The binder covered a surface of a DksA C4-type domain-containing protein from the Paenibacillaceae that was made of strands, loops and part of a helix. The strands presented charged and aromatic side chains, and the loops added several more aromatic rings. All structures and binding outcomes described here came from computer prediction rather than from measurement.

The target sequence was: MKLELKEKLFTRFPWSIPDKSDTMSPWTQYTFECGDGWYQILWDMFTEIEEVYKNNGIKIKLTVGQIKQKFGELRVYIHDALPEVNELIVKYQEISVKICEGCGIESSIQRRVHYWTTLCDDCYDKRIEEARVGLG

The starting design, a helical minibinder of 68 residues, was: NNYDYYEKKSEKMIKEFLKEAKEFLKERRKGLSEETVEKIEELLEYLAENPDDYDKLQQLDMMIAVNQ

The two are predicted to dock like this:
């Protein structure tokens, strides 16, 4: 995810900012390890996490371990959180396989050969063309 | 916990992928360069012993995708 979008997420959800002292955490090292197209669904997930804590009348307290794309799906590792956060993680994982990781559109999603990417035709074609040039 | 959930999903997805990659090679061998066949075979042999090496899984996945 490009720096501009990461900064917007951290500004809106300051509780998600990595603990810089935890130098071994993937969250501290890499933060959002996914494409720009999943920016909005991460925003929506973080908004629902806030609502869970607000509805329980408690201050938000959780630890983000890692957020990444793997096998074409959003994988979120959060611990020390309210149980409802686990349900939101599953919900947004299921949403992510319907959203282009590259550009964020919800239609024309295609997995060309494998379970490894969730991309629209245009983002897939760009990725394949870049791979063919890189293999050159 | 979601670590165990993801681990089980990954194991299933890797198993299915490696099966499909072998079928791809069997069907497409004659249409691929000798170099491409050799590289795919090397990756399949390595991944038979190292099925959780995600970087090598991605290399194999990309090689199949560009040779569709």
């Amino acid at each position: 995810m490009k720096l501009e979008l990461k900064e917007k997420l951290f500004t809106r959800f300051p509780w998600s900012i990595p603990d810089k002292s935890d130098t071994m955490s993937p969250w501290t090292q890499y933060t959002f390890e996914c494409g720009d197209g999943w920016y909005q669904i991460l925003w929506d997930m973080f908004t629902e996490i806030e609502e869970v804590y607000k509805n329980n009348g408690i201050k938000i307290k959780l630890t983000v371990g890692q957020i990444k794309q793997k096998f074409g799906e959003l994988r979120v590792y959060i611990h020390d959180a309210l149980p409802e956060v686990n349900e939101l993680i599953v919900k947004y994982q299921e949403i992510s396989v319907k959203i282009c990781e590259g550009c964020g559109i919800e239609s024309s999603i295609q997995r060309r050969v494998h379970y490894w990417t969730t991309l629209c035709d245009d983002c897939y074609d760009k990725r394949i063309e870049e791979a063919r040039v890189g293999l050159g | 916990n979601n670590y165990d959930y993801y681990e089980k999903k990954s194991e299933k997805m890797i198993k299915e992928f490696l099966k499909e990659a072998k079928e791809f090679l069997k069907e497409r061998r004659k249409g691929l360069s000798e170099e491409t066949v050799e590289k795919i075979e090397e990756l399949l042999e390595y991944l038979a012993e190292n099925p959780d090496d995600y970087d090598k899984l991605q290399q194999l996945d990309m090689m199949i995708a560009v040779n569709q």

The binder's first helix lay along the target's Phe71, Glu73, Arg75 and Tyr77, while its third helix reached His114, Trp116 and the target helix bearing Ala131. Each trial applied replacements to the parent sequence, the best design found up to that point.

Trial 1 combined Y3W, E20Y and I64L, and predicted affinity held about level. Binder Trp3 rested on the target's Tyr77 as tyrosine had. Binder Tyr20 exchanged the glutamate's hydrogen bond to target Tyr115 for contact with His114, which the binder's Leu64 now only grazed. That hydrogen bond seemed dispensable, and the parent sequence stayed.

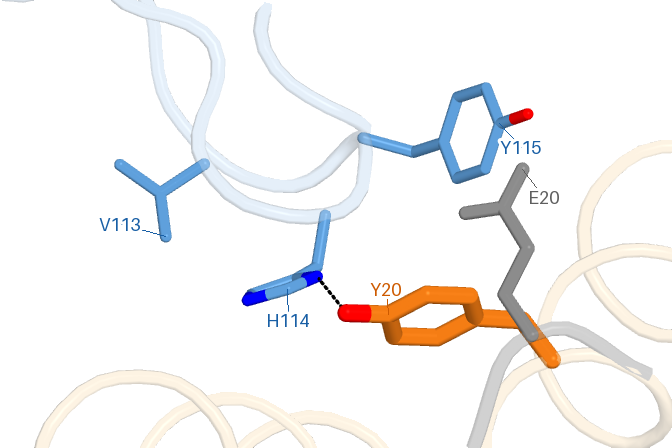
E20Y is shown near the target's Val113, His114 and Tyr115, with the old side chain gray, the new one orange and target residues blue. Each close-up shows one of several predicted models, with close polar atoms joined by dashes; the text goes by what most predictions agree on, which may be fewer bonds.

With Y3L, S10T and A65L in trial 2, computed binding went down. The binder could not be placed reliably, so its new contacts were unknown. In the parent sequence, Ser10 lay against the target's Phe71 and hydrogen-bonded to Arg75, while binder Ala65 skimmed target His114, Tyr124 and Ile128. Added bulk at either site might have interfered, as might the removal of the ring at position 3.

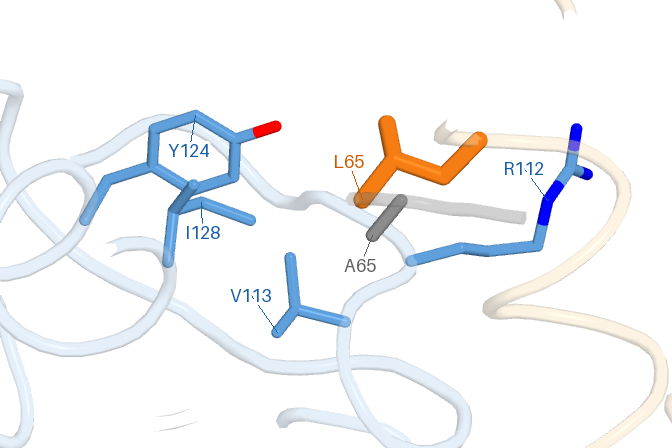
A65L is shown with the target's Arg112, Val113, Tyr124 and Ile128.

Trial 3 introduced F17Y and E20Q, and the design ranked about the same. The ring at binder position 17 shifted from the target's Trp116 to His114, and binder Gln20 made no hydrogen bond to Tyr115. Again that bond appeared to matter little.

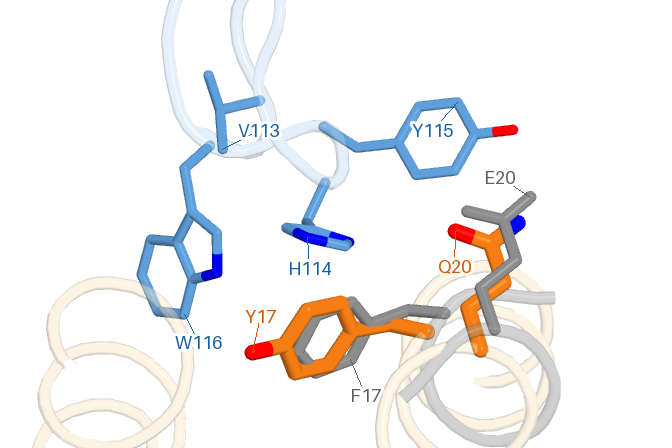
F17Y and E20Q are shown with the target's Val113, His114, Tyr115 and Trp116.

Y6G and F17A, in trial 4, brought a predicted loss, and no dependable model of the complex emerged. The replacements removed the binder's Tyr6 ring from the target's Arg75 and Tyr77, and its Phe17 ring from Trp116. Such small residues probably left both patches uncovered, and glycine also tends to weaken a helix.

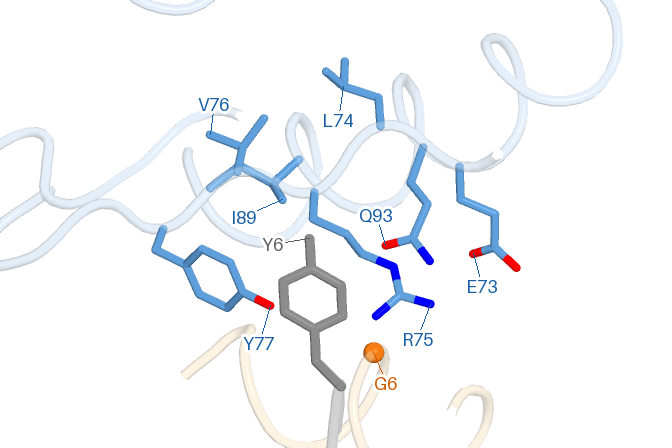
Y6G is shown with the target's Glu73, Arg75, Val76, Tyr77 and Gln93.

In trial 5, S10D, F17Q and E20D raised predicted affinity. Where serine had offered a hydrogen bond, binder Asp10 formed salt bridges to the target's Lys70 and Arg75 while staying against Phe71. Binder Gln17 kept contact with target Trp116 and added a hydrogen bond to it, whereas Asp20 scarcely reached the target. A carboxylate between two positive side chains was a plausible source of the gain, although no replacement was tested alone. All three entered the parent sequence.

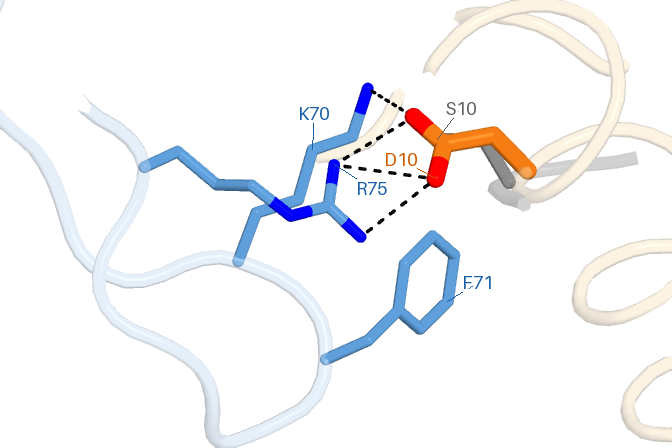
S10D is shown with the target's Lys70, Phe71 and Arg75.

Trial 6 made Y6D, K9R and D61N, and computed binding went up. Binder Asp6 gave up the tyrosine's contacts with target Gln93 but formed a salt bridge to Arg75 and a hydrogen bond to Tyr77. Binder Arg9 preserved the lysine's salt bridge to target Glu73, still close to the positive Arg75. Binder Asn61 kept contact with target Tyr115 and hydrogen-bonded to the backbone of His114, perhaps because an amide can donate a hydrogen bond where a carboxylate cannot. These replacements were carried forward together.

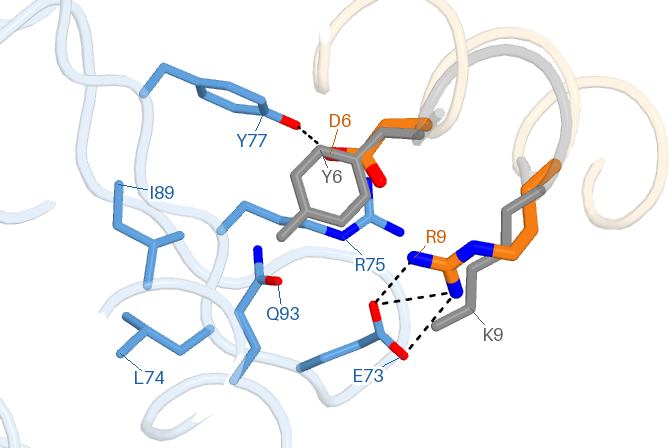
Y6D and K9R are shown with the target's Glu73, Arg75, Tyr77 and Gln93.

After D6Y, M13I and Q68A in trial 7, predicted affinity was essentially unchanged. The restored Tyr6 traded the salt bridge to target Arg75 for a hydrogen bond to Gln93. Binder Ile13 touched the target's Phe71 and Trp116 as methionine had, and Ala68 lost the glutamine's hydrogen bond to His114. Position 6 thus seemed to accept either residue, which cautioned against crediting Asp6 alone for the preceding gain. The parent sequence was retained.

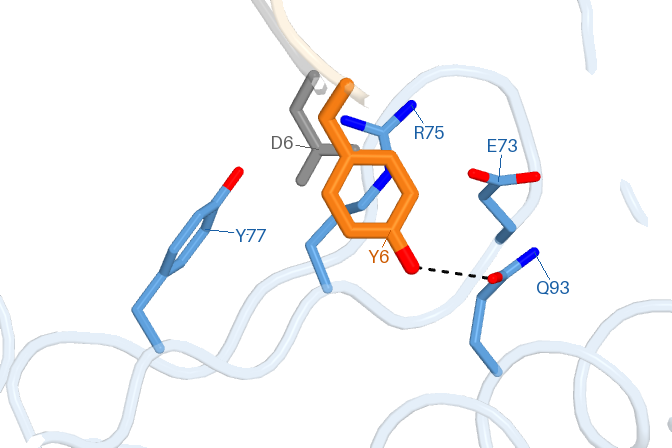
D6Y is shown with the target's Glu73, Arg75, Tyr77 and Gln93.

Trial 8 paired Q17F with Y54W and ranked lower. Binder Tyr54 had hydrogen-bonded to the target's Gln69 and to the backbone of Phe71. Tryptophan made neither bond, although it lay against Lys70, Phe71 and Trp116. Binder Phe17 kept contact with target Trp116 but left Phe71 for His114. Several binder residues gained contact with Trp116, which apparently did not compensate for what was lost around Phe71.

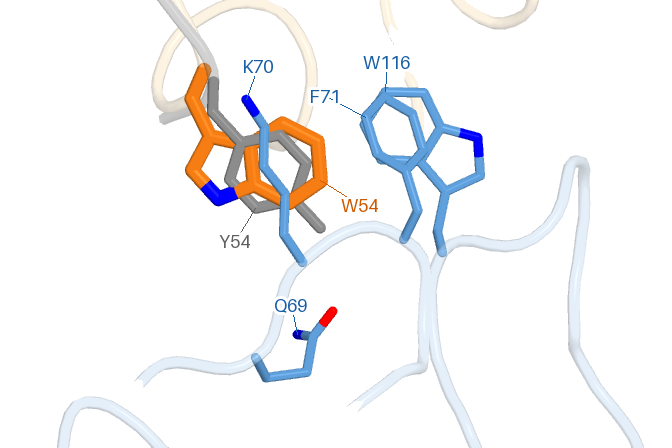
Y54W is shown with the target's Gln69, Lys70, Phe71 and Trp116.

Y3E and Q68L left computed binding much as it was in trial 9. Binder Glu3 still met the target's Tyr77 but no longer His79, and Leu68 touched His114 without a hydrogen bond. Neither an aromatic ring at position 3 nor an amide at position 68 appeared essential.

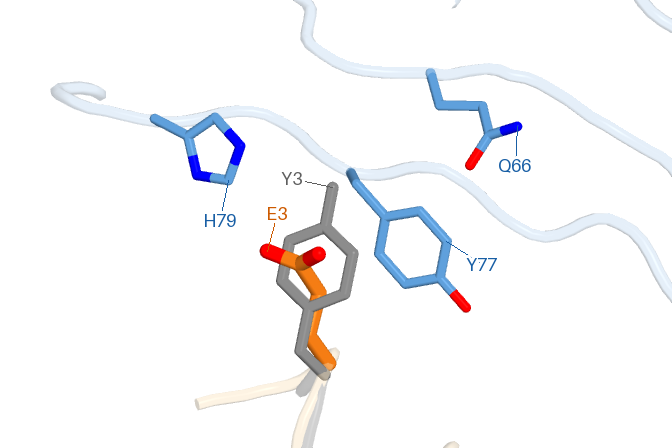
Y3E is shown with the target's Gln66, Tyr77 and His79.

Predicted affinity fell with M13F and Q58W in trial 10. Binder Phe13 kept the methionine's partners, target Phe71 and Trp116, and Trp58 reached beyond Tyr115 to Trp116 and Thr117. However, the binder's Gln17 lost contact with Phe71 and its Asn61 with Tyr115. The larger rings may have displaced these neighbors.

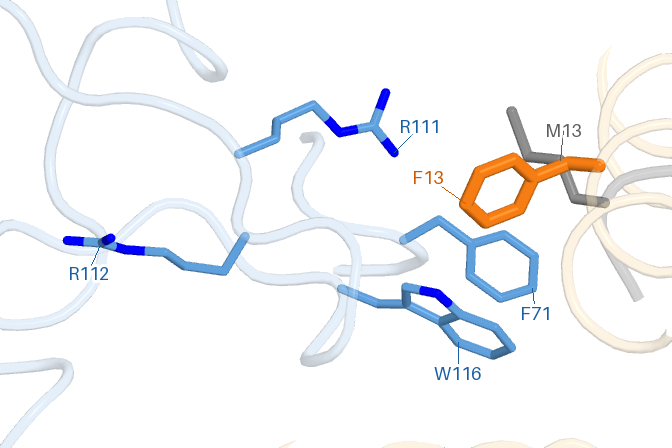
M13F is shown with the target's Phe71, Arg111, Arg112 and Trp116.

Trial 11, comprising Y3F, D10E and M13I, produced a large predicted loss. Binder Glu10 retained the salt bridges to the target's Lys70 and Arg75, and Ile13 retained Phe71 and Trp116. Binder Phe3 lost target His79, and Gln17 lost Phe71. These modest changes did not explain so large a drop. Because M13I and the loss of His79 had each been tolerated before, suspicion fell on the longer acid at position 10.

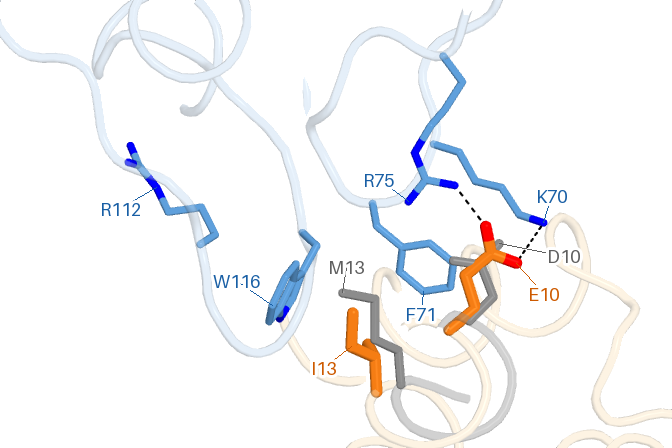
D10E and M13I are shown with the target's Lys70, Phe71, Arg75 and Trp116.

In trial 12, D10E, I64R and V66A sent computed binding sharply down. Glu10 again kept both salt bridges, while binder Arg64 only brushed the target's His114 and Ala66 loosened the valine's contact with Ala131 and Arg132. Those losses could have contributed, but this trial and the previous one shared D10E. Glutamate's extra methylene may have fitted poorly beside target Phe71, even with the charges matched.

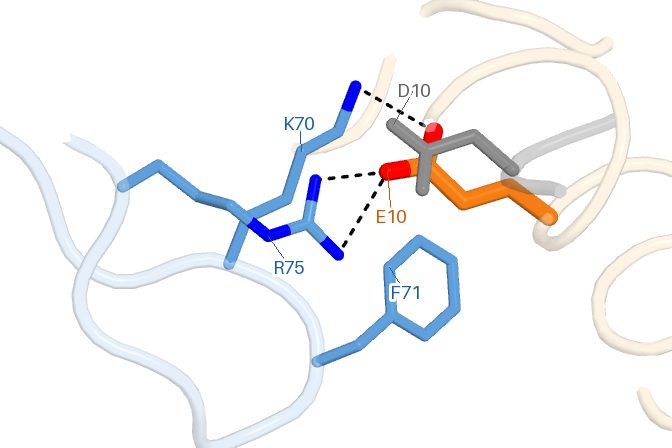
D10E is shown with the target's Lys70, Phe71 and Arg75.

The design with D10A, M13G and I64V, in trial 13, ranked far lower, and its position on the target was uncertain. Alanine could not form the salt bridges to target Lys70 and Arg75, glycine had no side chain to cover Phe71 and Trp116, and valine had less reach toward His114. Any of these could have mattered.

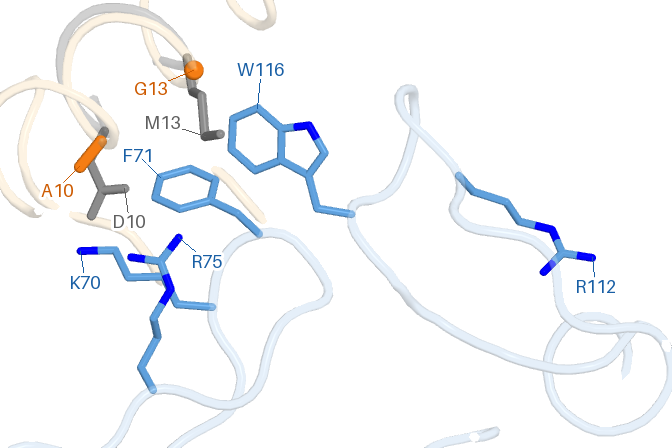
D10A and M13G are shown with the target's Lys70, Phe71, Arg75 and Trp116.

Trial 14 tested N1G and M13H, and predicted affinity rose. The binder's Asn1 had made no lasting contact, whereas Gly1 formed a backbone-to-backbone hydrogen bond with the target's Val76, perhaps helped by glycine's flexibility. Binder His13 lay against target Phe71 and Trp116, as methionine had. Its compact ring may have fitted there more easily than phenylalanine's, though its share of the gain was unknown. Both replacements joined the parent sequence.

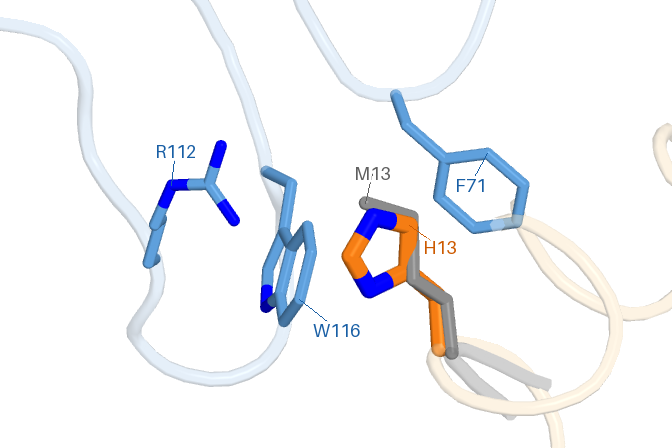
M13H is shown with the target's Phe71, Arg112 and Trp116.

R9Q, Q58R and A65S caused a steep fall in predicted affinity in trial 15. Neutral Gln9 lost the salt bridge to the target's Glu73. Binder Arg58 left target Tyr115, and Ser65, like the alanine before it, made only glancing contact. The hydrogen bonds from binder Asn61 and Gln68 to target His114 also disappeared. Both helices therefore lost polar contacts, and no single replacement could be blamed.

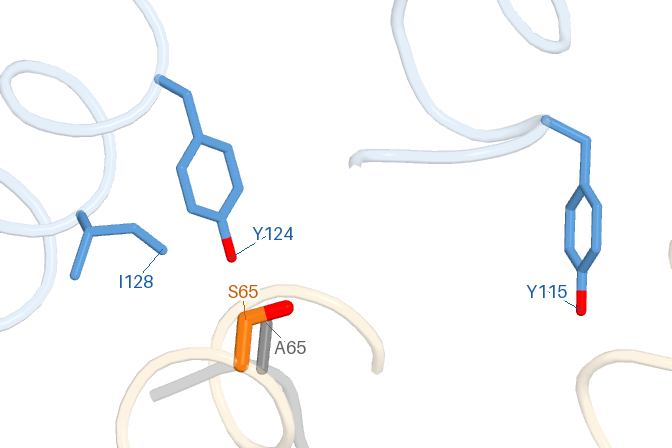
A65S is shown with the target's Tyr115, Tyr124 and Ile128.

With Q17M, Y54E and M62Q in trial 16, the design ranked much lower. Binder Glu54 gained a salt bridge to the target's Lys70 but lost the tyrosine's hydrogen bonds and its contact with Phe71. Binder Met17 left target Phe71 and Trp116, and Gln62 kept Ala131 but lost Tyr115. The new charge pair probably could not repay the uncovering of so much aromatic surface.

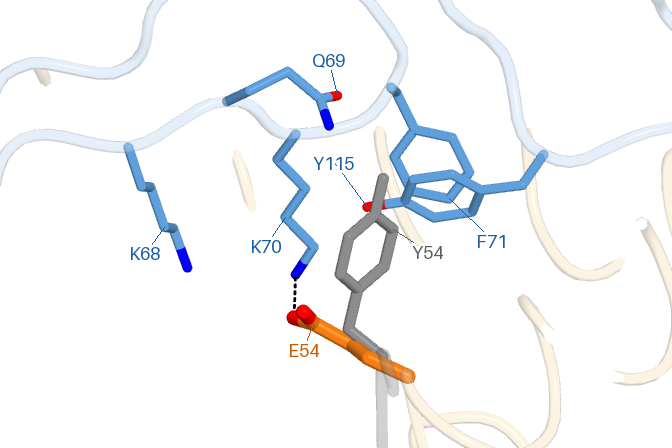
Y54E is shown with the target's Gln69, Lys70, Phe71 and Tyr115.

Trial 17 brought together Y3H, I64Y and A65M, for a predicted loss. Binder His3 kept the target's Tyr77 but not His79, Tyr64 stayed on His114, and Met65 settled against Tyr115. Meanwhile the binder's Gln17 lost both Phe71 and Trp116, and its Gln68 lost the hydrogen bond to His114. Extra bulk on the third helix may have shifted the binder.

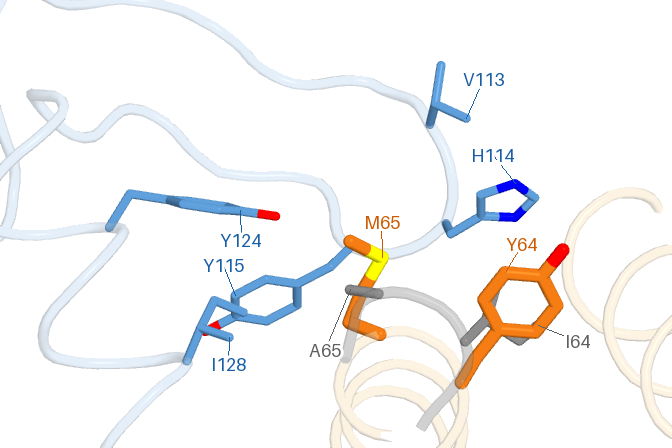
A65M and I64Y are shown with the target's His114, Tyr115, Tyr124 and Ile128.

The best design was that of trial 14, which carried N1G, Y6D, K9R, S10D, M13H, F17Q, E20D and D61N. It ranked far above the starting design in predicted binding, and its interface was modelled with confidence.

Its sequence was: GNYDYDEKRDEKHIKEQLKDAKEFLKERRKGLSEETVEKIEELLEYLAENPDDYDKLQQLNMMIAVNQ

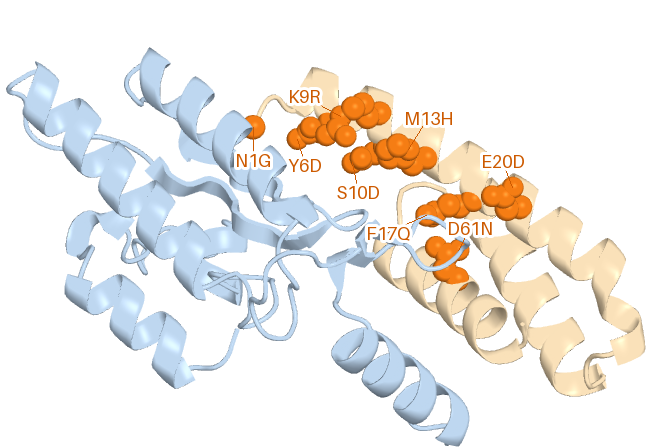
The final complex is shown with the target pale blue, the binder pale orange and the side chains that differ from the start as orange spheres.

Although most of the evidence came from combined replacements, the predictions favored a binder that matched the charges on the target's strands. This meant aspartate at binder position 10 for target Lys70 and Arg75, a positive residue at 9 for Glu73, and aspartate or tyrosine at 6 beside Arg75. Around the target's Phe71, they favored binder His13 and Gln17, which also covered Trp116, and Tyr54, which supplied both a ring and hydrogen bonds. Binder Gln58, Asn61, Met62 and Ile64 lined the target's His114 and Tyr115, Val66 met Ala131 and Arg132, and Gly1 bonded to the backbone of Val76. Positions 3, 20 and 68 allowed some variation. The changes to avoid, by these predictions, were glutamate or alanine at 10, glycine at 6 or 13, loss of the charge at 9, replacement of Tyr54, and added bulk at 58 or 65.